User: The target is tRNA-specific adenosine deaminase from Pseudomonadota: MNEDEYWMRQALLQAEQAYACGEVPVGCVIVRDGSLIASGHNVVISSADPSAHAEIVALRHAGSRIGNYRLVDASLYVTLEPCLMCVGAMVHARVQRLIFAATEPKAGAVCSRCEALNFDHLNHRVQWQGGVMGQQSSELLSRFFKERRSLQKSARQSS

The starting minibinder is: DNEAFLEKIEKVAKDMAKYSEEGKEIYKAALEAIEKFDNDQDKVRDFLTDKQPQMMIYYDYGYR

Backbone model:
């Protein structure tokens, strides 16, 4: 198992924690010099915070741990292609590399809906790679939505 | 309701098709599901979740 697959598996473990909390299962880890410096998972619903995506939670933890919002030379692993908000946060954090698992065709802002990391007004370039364990991420999402629908159907059938 | 759901699914899938090959595959799957399951919104949802679960982020549950 190569290093990027190892860290993406750690991000998927974070996504499983979101799943357990009834959140869309997205997870993130931030790595520097081969060491984990922060992790996070989606908590938008449970924290009542529309910005609490896995990437934002992990970036906040990393900044707090290091005492600096600039995470120079850090690699960010996330199980789903970042949206526009999270791309902006990674640029501000000076993240060196972004690795993501599954694409997000509707709102993915790296290579699907738009290429926000390539906007020419940005003051920092984030290198990126997608498709690392993409099938495993998609399968977790599929299980989550199927379970949610099953629970909703059962609730409707109660009188 | 069911008609509104099916219209939204088709519109979202068509929009995604403008931007990626994955989006085009999702649009084809959406059209197949609507035709195959004839307004049965639960069957359309199940089919699309199996094919492209990411599409369901906006329609079955709150955005992450």
């Amino acid at each position: 198992m190569n290093e990027d697959e190892y860290w993406m598996r750690q991000a998927l473990l974070q996504a499983e924690q979101a799943y357990a909390c009834g959140e869309v299962p997205v997870g993130c880890v931030i790595v520097r010099d081969g060491s984990l410096i922060a992790s996070g998972h989606n908590v938008v619903i449970s924290s009542a915070d529309p910005s609490a995506h896995a990437e934002i939670v992990a970036l906040r933890h990393a900044g707090s741990r290091i005492g600096n919002y600039r995470l120079v030379d850090a690699s960010l692993y996330v199980t789903l292609e970042p949206c526009l908000m999270c791309v902006g946060a990674m640029v501000h954090a000076r993240v060196q590399r972004l690795i993501f698992a599954a694409t997000e065709p509707k709102a993915g802002a790296v290579c699907s809906r738009c290429e926000a990391l390539n906007f020419d007004h940005l003051n920092h370039r984030v290198q990126w790679q997608g498709g690392v364990m993409g099938q495993q991420s998609s399968e977790l999402l599929s299980r989550f939505f199927k379970e949610r629908r099953s629970l909703q159907k059962s609730a409707r059938q109660s009188s | 309701d069911n008609e509104a759901f099916l219209e939204k699914i088709e519109k979202v899938a068509k929009d995604m098709a403008k931007y990626s090959e994955e989006g085009k595959e999702i649009y084809k799957a959406a059209l197949e599901a609507i035709e195959k399951f004839d307004n049965d919104q639960d069957k359309v949802r199940d089919f699309l979740t199996d094919k492209q679960p990411q599409m369901m982020i906006y329609y079955d549950y709150g955005y992450r």

Where do they meet?

Model: The binder lies against a target helix bearing Phe145, Lys146, Arg148 and Arg149, and a target loop spanning Thr103 to Lys106. All structures and outcomes here are computed, and no experiment supports them.

User: The first round puts alanine in place of binder Gln41. What happens?

Model: Gln41, in helix 3, has no steady target contact. Predicted binding is weaker, so the start remains the baseline. The variant has no reliable pose, which the contacts do not explain.

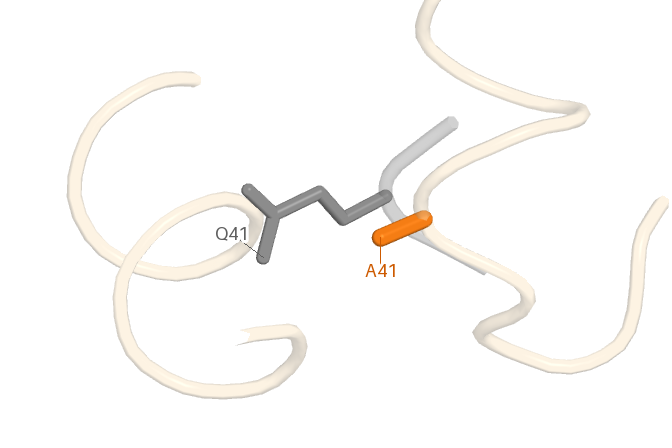
Alanine in place of Gln41, with the old side chain gray and the new orange; target residues, blue in other close-ups, are too distant to appear. Dashes in these pictures mark polar contacts in a single prediction; only those that persist from model to model count as bonds in the text.

User: What about valine in place of binder Arg45?

Model: Arg45, in helix 3, rests against target Arg149. The modelled interface improves, making this the baseline. Valine keeps that contact, probably without the repulsion between two positive charges. Elsewhere, binder Asp50 gains a hydrogen bond to target Ser142, while binder Gln54 loses one to target Ser138.

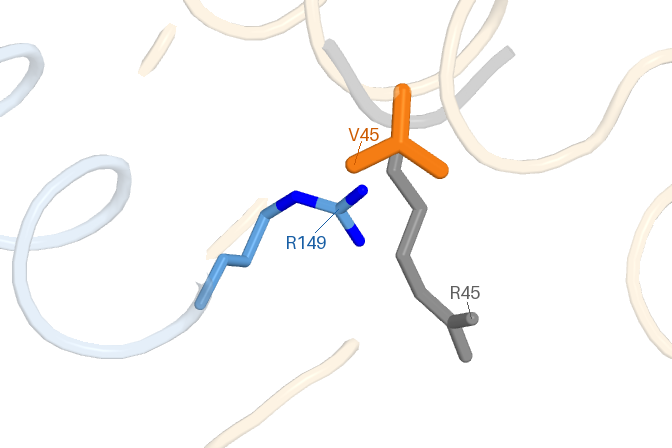
Valine in place of Arg45, beside target Arg149.

User: And glutamate in place of binder Phe5?

Model: Phe5, in helix 1, makes no lasting contact with the target. Predicted binding is stronger, and the mutation is kept. Glutamate makes none either, so the effect is presumably indirect: binder Ser20 now touches target Pro105 and hydrogen-bonds to its backbone.

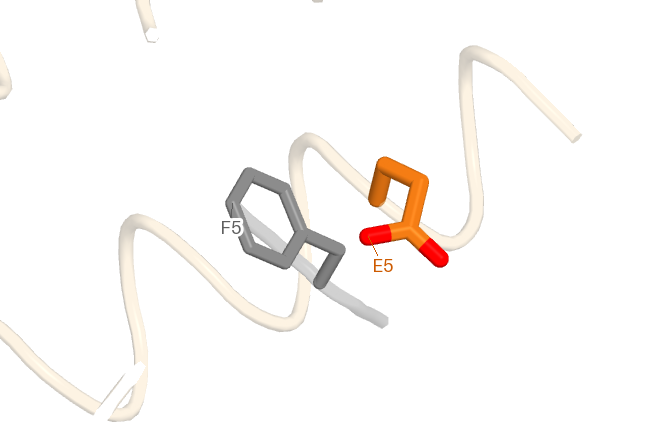
Glutamate in place of Phe5, with no target residue near enough to show.

User: How does aspartate in place of binder Pro53 fare?

Model: Pro53, in helix 4, nestles against target Ser138, Leu141 and Ser142. The modelled interface deteriorates sharply, and proline stays. No dependable pose emerges; burying a charge beside the target's leucine is probably costly.

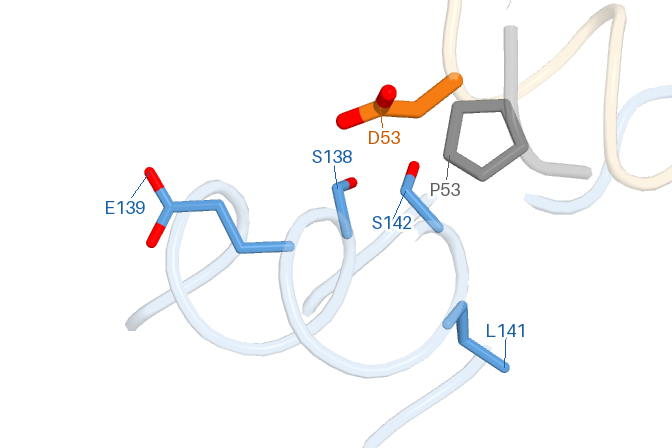
Aspartate in place of Pro53, with target Ser138, Glu139, Leu141 and Ser142.

User: What does asparagine in place of binder Arg64 do?

Model: This terminal arginine touches target His53 and Leu80 and forms a salt bridge with target Glu55. Predicted binding is far weaker, so the baseline holds. The variant's placement is uncertain, but a short, neutral side chain would probably lack the reach and charge for that bridge.

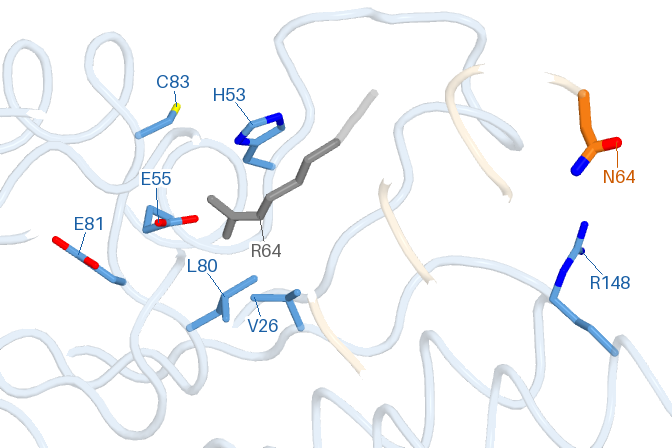
Asparagine in place of Arg64, overlaid on the earlier pose near target His53, Glu55 and Leu80.

User: This round puts glutamine in place of binder Asp15 and leucine in place of Gly23. What follows?

Model: Asp15, in helix 1, pairs with the charge of target Lys106; Gly23, in helix 2, grazes target Pro105. The modelled interface deteriorates greatly, and both are dropped. There is no convincing pose. Either the lost charge or crowding by leucine could be responsible.

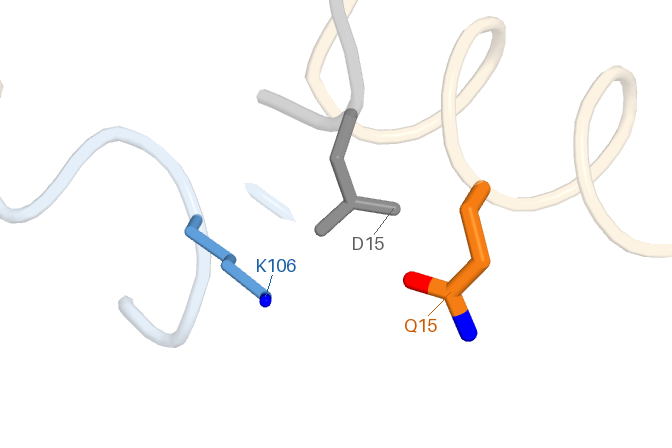
Glutamine in place of Asp15, overlaid on the earlier pose beside target Lys106.

User: And leucine in place of binder Tyr19, with valine in place of Met56?

Model: Tyr19, in helix 1, lies against target Lys106 and Arg113, and Met56, in helix 4, against target Phe145. Predicted binding is much weaker, so neither is kept. The variant cannot be placed reliably. Both replacements may be too short, though their effects cannot be separated.

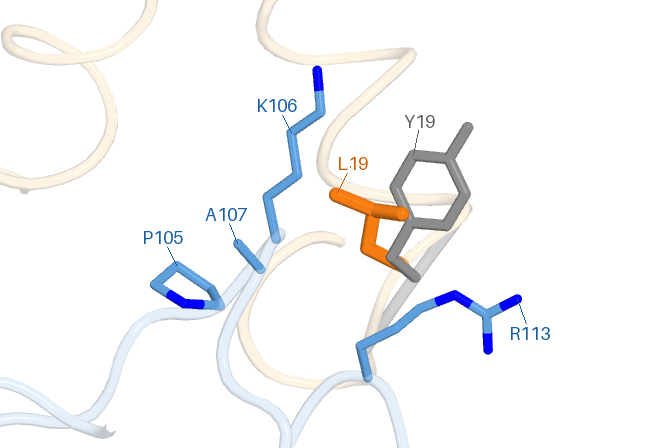
Leucine in place of Tyr19, overlaid on the earlier pose near target Lys106 and Arg113.

User: What about tyrosine in place of binder Ile57 and tryptophan in place of Tyr61?

Model: Both sit in helix 4, touching target Val24 and Phe145. Tyr61 also meets target Ile45 and Phe144, and hydrogen-bonds to target Arg148 and the backbone of target Gly22. The modelled interface deteriorates markedly, and the baseline stands. Tyr57 additionally reaches target Leu80 and Glu104, but Trp61 retains only packing against target Phe145 and Arg148. The larger rings may fit poorly, and tryptophan lacks tyrosine's hydroxyl.

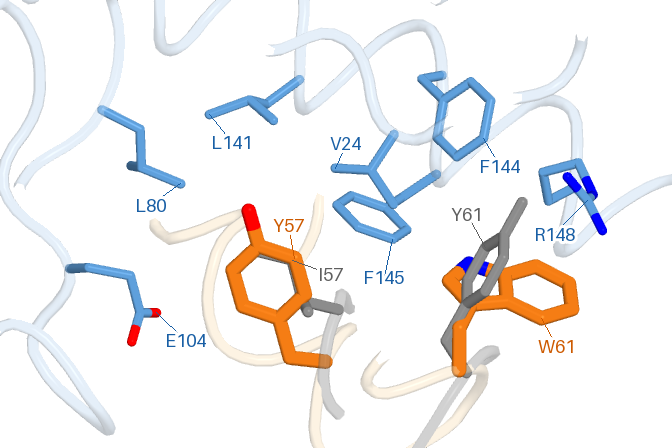
Tyrosine in place of Ile57 and tryptophan in place of Tyr61, near target Val24, Leu80, Glu104, Phe145 and Arg148.

User: Suppose tryptophan in place of binder Tyr61 comes with glutamine in place of Asp42?

Model: Tyr61 has the contacts just described, and Asp42, in helix 3, forms a salt bridge with target Arg149. Predicted binding is far weaker, and the pair is discarded. No trustworthy pose results. Tryptophan is a suspect in both rounds, but neither isolates it.

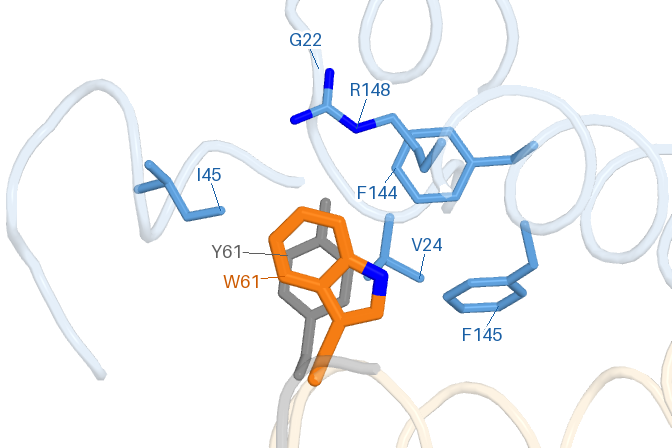
Tryptophan in place of Tyr61, among target Gly22, Val24, Ile45, Phe144, Phe145 and Arg148.

User: And phenylalanine in place of binder Glu22, again with glutamine in place of Asp42?

Model: Glu22, in helix 2, hydrogen-bonds to target Thr103 and touches target Pro105, while Asp42 pairs with target Arg149. The modelled interface deteriorates severely, so both acids stay. The pose is unresolved; losing either polar interaction could matter.

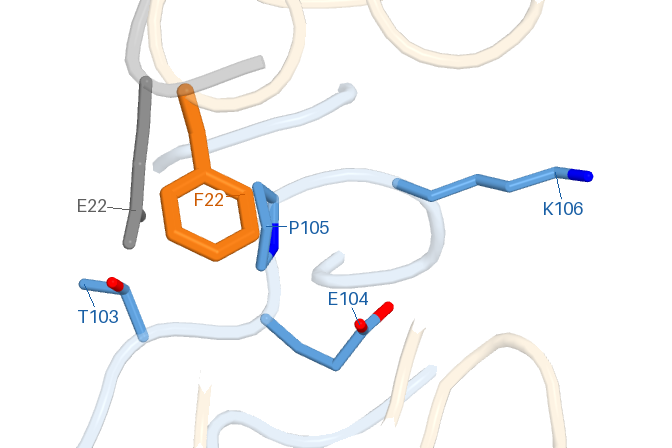
Phenylalanine in place of Glu22, overlaid on the earlier pose beside target Thr103 through Lys106.

User: What comes of tyrosine in place of binder Asp15 and leucine in place of Tyr58?

Model: Asp15 bridges to target Lys106. Tyr58, in helix 4, leans on that lysine and hydrogen-bonds to target Glu104. Predicted binding is much weaker, and neither carries forward. With no credible pose, one can only infer that losing the charge, the ring or its hydroxyl loosens the hold on this loop.

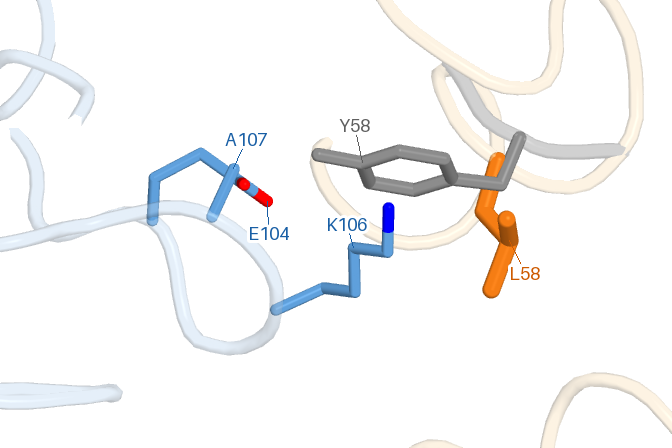
Leucine in place of Tyr58, with target Glu104, Lys106 and Ala107.

User: How about histidine in place of binder Gln52 and tyrosine in place of Asp60?

Model: Gln52, in a loop, has no steady target contact; Asp60, in helix 4, touches target Phe145. The modelled interface improves greatly, and both join the baseline. His52 has no steady partner either, whereas Tyr60 lies against target Phe145 and Arg148. A ring plausibly suits those flat groups, although histidine may contribute too. Binder Gln41 gains a hydrogen bond to target Arg149, and binder Tyr61 loses its bond to target Gly22.

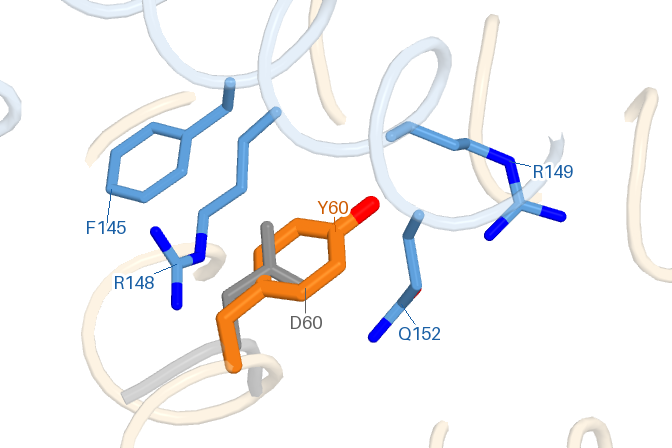
Tyrosine in place of Asp60, with target Phe145, Arg148, Arg149 and Gln152.

User: This round has threonine in place of binder Asp46 and arginine in place of Tyr60. What happens?

Model: Asp46, in helix 3, only brushes target Arg149, while Tyr60 meets target Phe145 and Arg148. Predicted binding is far weaker, leaving the baseline intact. No clear pose emerges. The target's arginines may repel Arg60, and removing an acid could compound that.

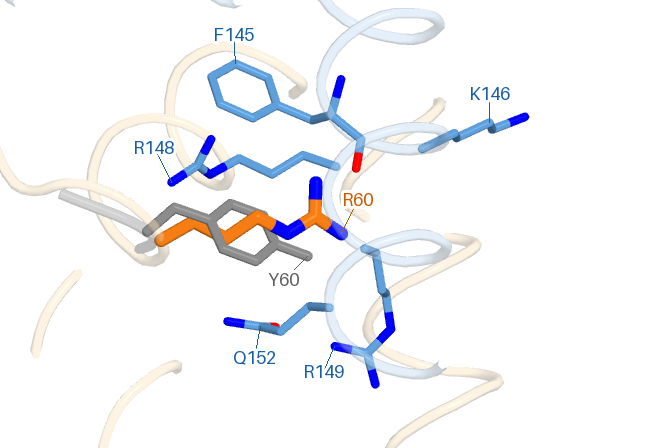
Arginine in place of Tyr60, overlaid on the earlier pose near target Phe145, Arg148 and Arg149.

User: And arginine in place of binder Gln54?

Model: Gln54, in helix 4, touches target Pro105 and Leu141 and hydrogen-bonds to the backbone of target Thr103. The modelled interface deteriorates substantially, so glutamine remains. Arginine keeps those contacts, reaches target Leu80 and bonds further to Thr103, while binder Gln41 loses its bond to target Arg149. The contacts hardly explain so large a drop; burying a charge might.

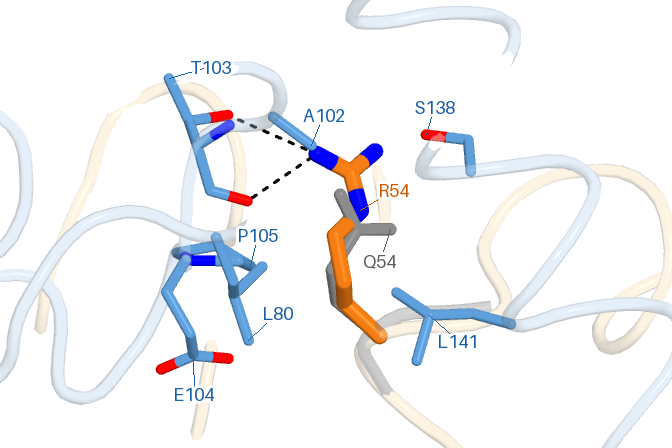
Arginine in place of Gln54, near target Leu80, Thr103, Pro105 and Leu141.

User: What does asparagine in place of binder Asp50 do?

Model: Asp50, in helix 3, forms a salt bridge with target Lys146. Predicted binding is about the same, and the baseline is retained. Asparagine hydrogen-bonds to that lysine, suggesting a neutral polar partner suffices.

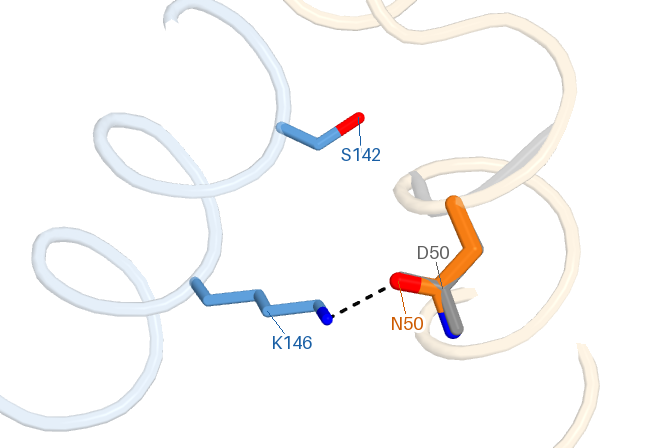
Asparagine in place of Asp50, with target Ser142 and Lys146.

User: And tryptophan in place of binder Asp46?

Model: Asp46 makes only glancing contact with target Arg149. The modelled interface is essentially unchanged in quality, so aspartate stays. Tryptophan lies along target Lys146 and Arg149, but covering such flexible side chains may add little.

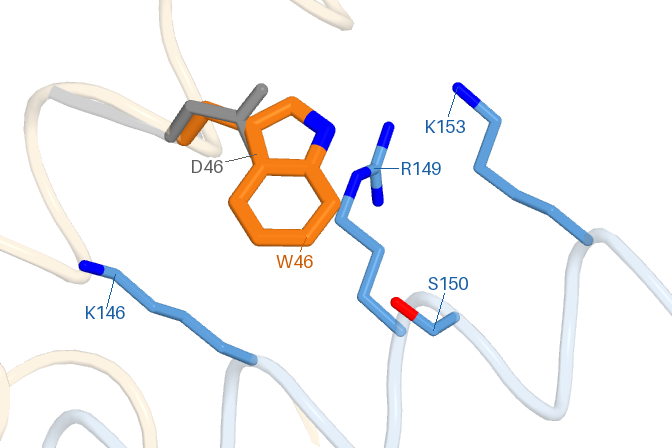
Tryptophan in place of Asp46, with target Lys146, Arg149, Ser150 and Lys153.

User: Which design comes out best?

Model: The one carrying Glu5, Val45, His52 and Tyr60, with a confidently modelled interface and far stronger predicted binding than the start: DNEAELEKIEKVAKDMAKYSEEGKEIYKAALEAIEKFDNDQDKVVDFLTDKHPQMMIYYYYGYR

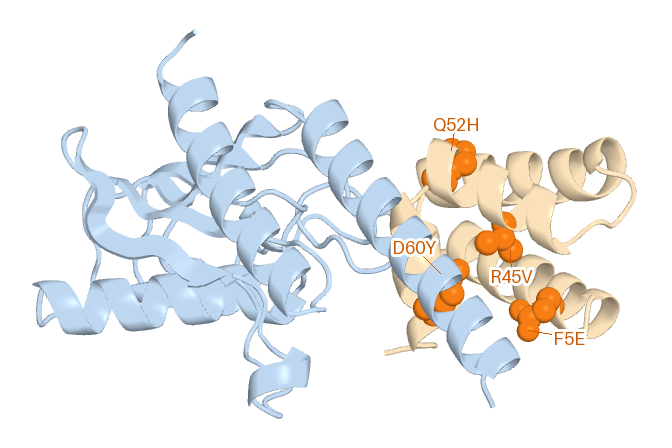
The final complex, with the target pale blue, the binder pale orange and side chains differing from the start as orange spheres.

User: What does this target want from a binder?

Model: The predictions favor a nonpolar and aromatic face on binder helix 4: Pro53 against target Leu141, and Met56, Ile57, Tyr60 and Tyr61 around target Phe145. Beside target Arg149, they favor a small nonpolar side chain at binder position 45, with acidic Asp42 nearby. Binder Asp15, Tyr19, Glu22, Gln54 and Tyr58 hold the target's Thr103 to Lys106 loop through charge, packing and hydrogen bonds, though much of the evidence at both sites comes from paired mutations. Arginine is preferred to asparagine at binder position 64, even though it is not among the best design's steady contacts.

Binder positions 46 and 50 tolerate tryptophan and asparagine, respectively. The predictions disfavor aspartate at 53, arginine at 54 and, less certainly, arginine at 60 or bulkier rings at 57 and 61. Extra contacts alone do not ensure stronger predicted binding.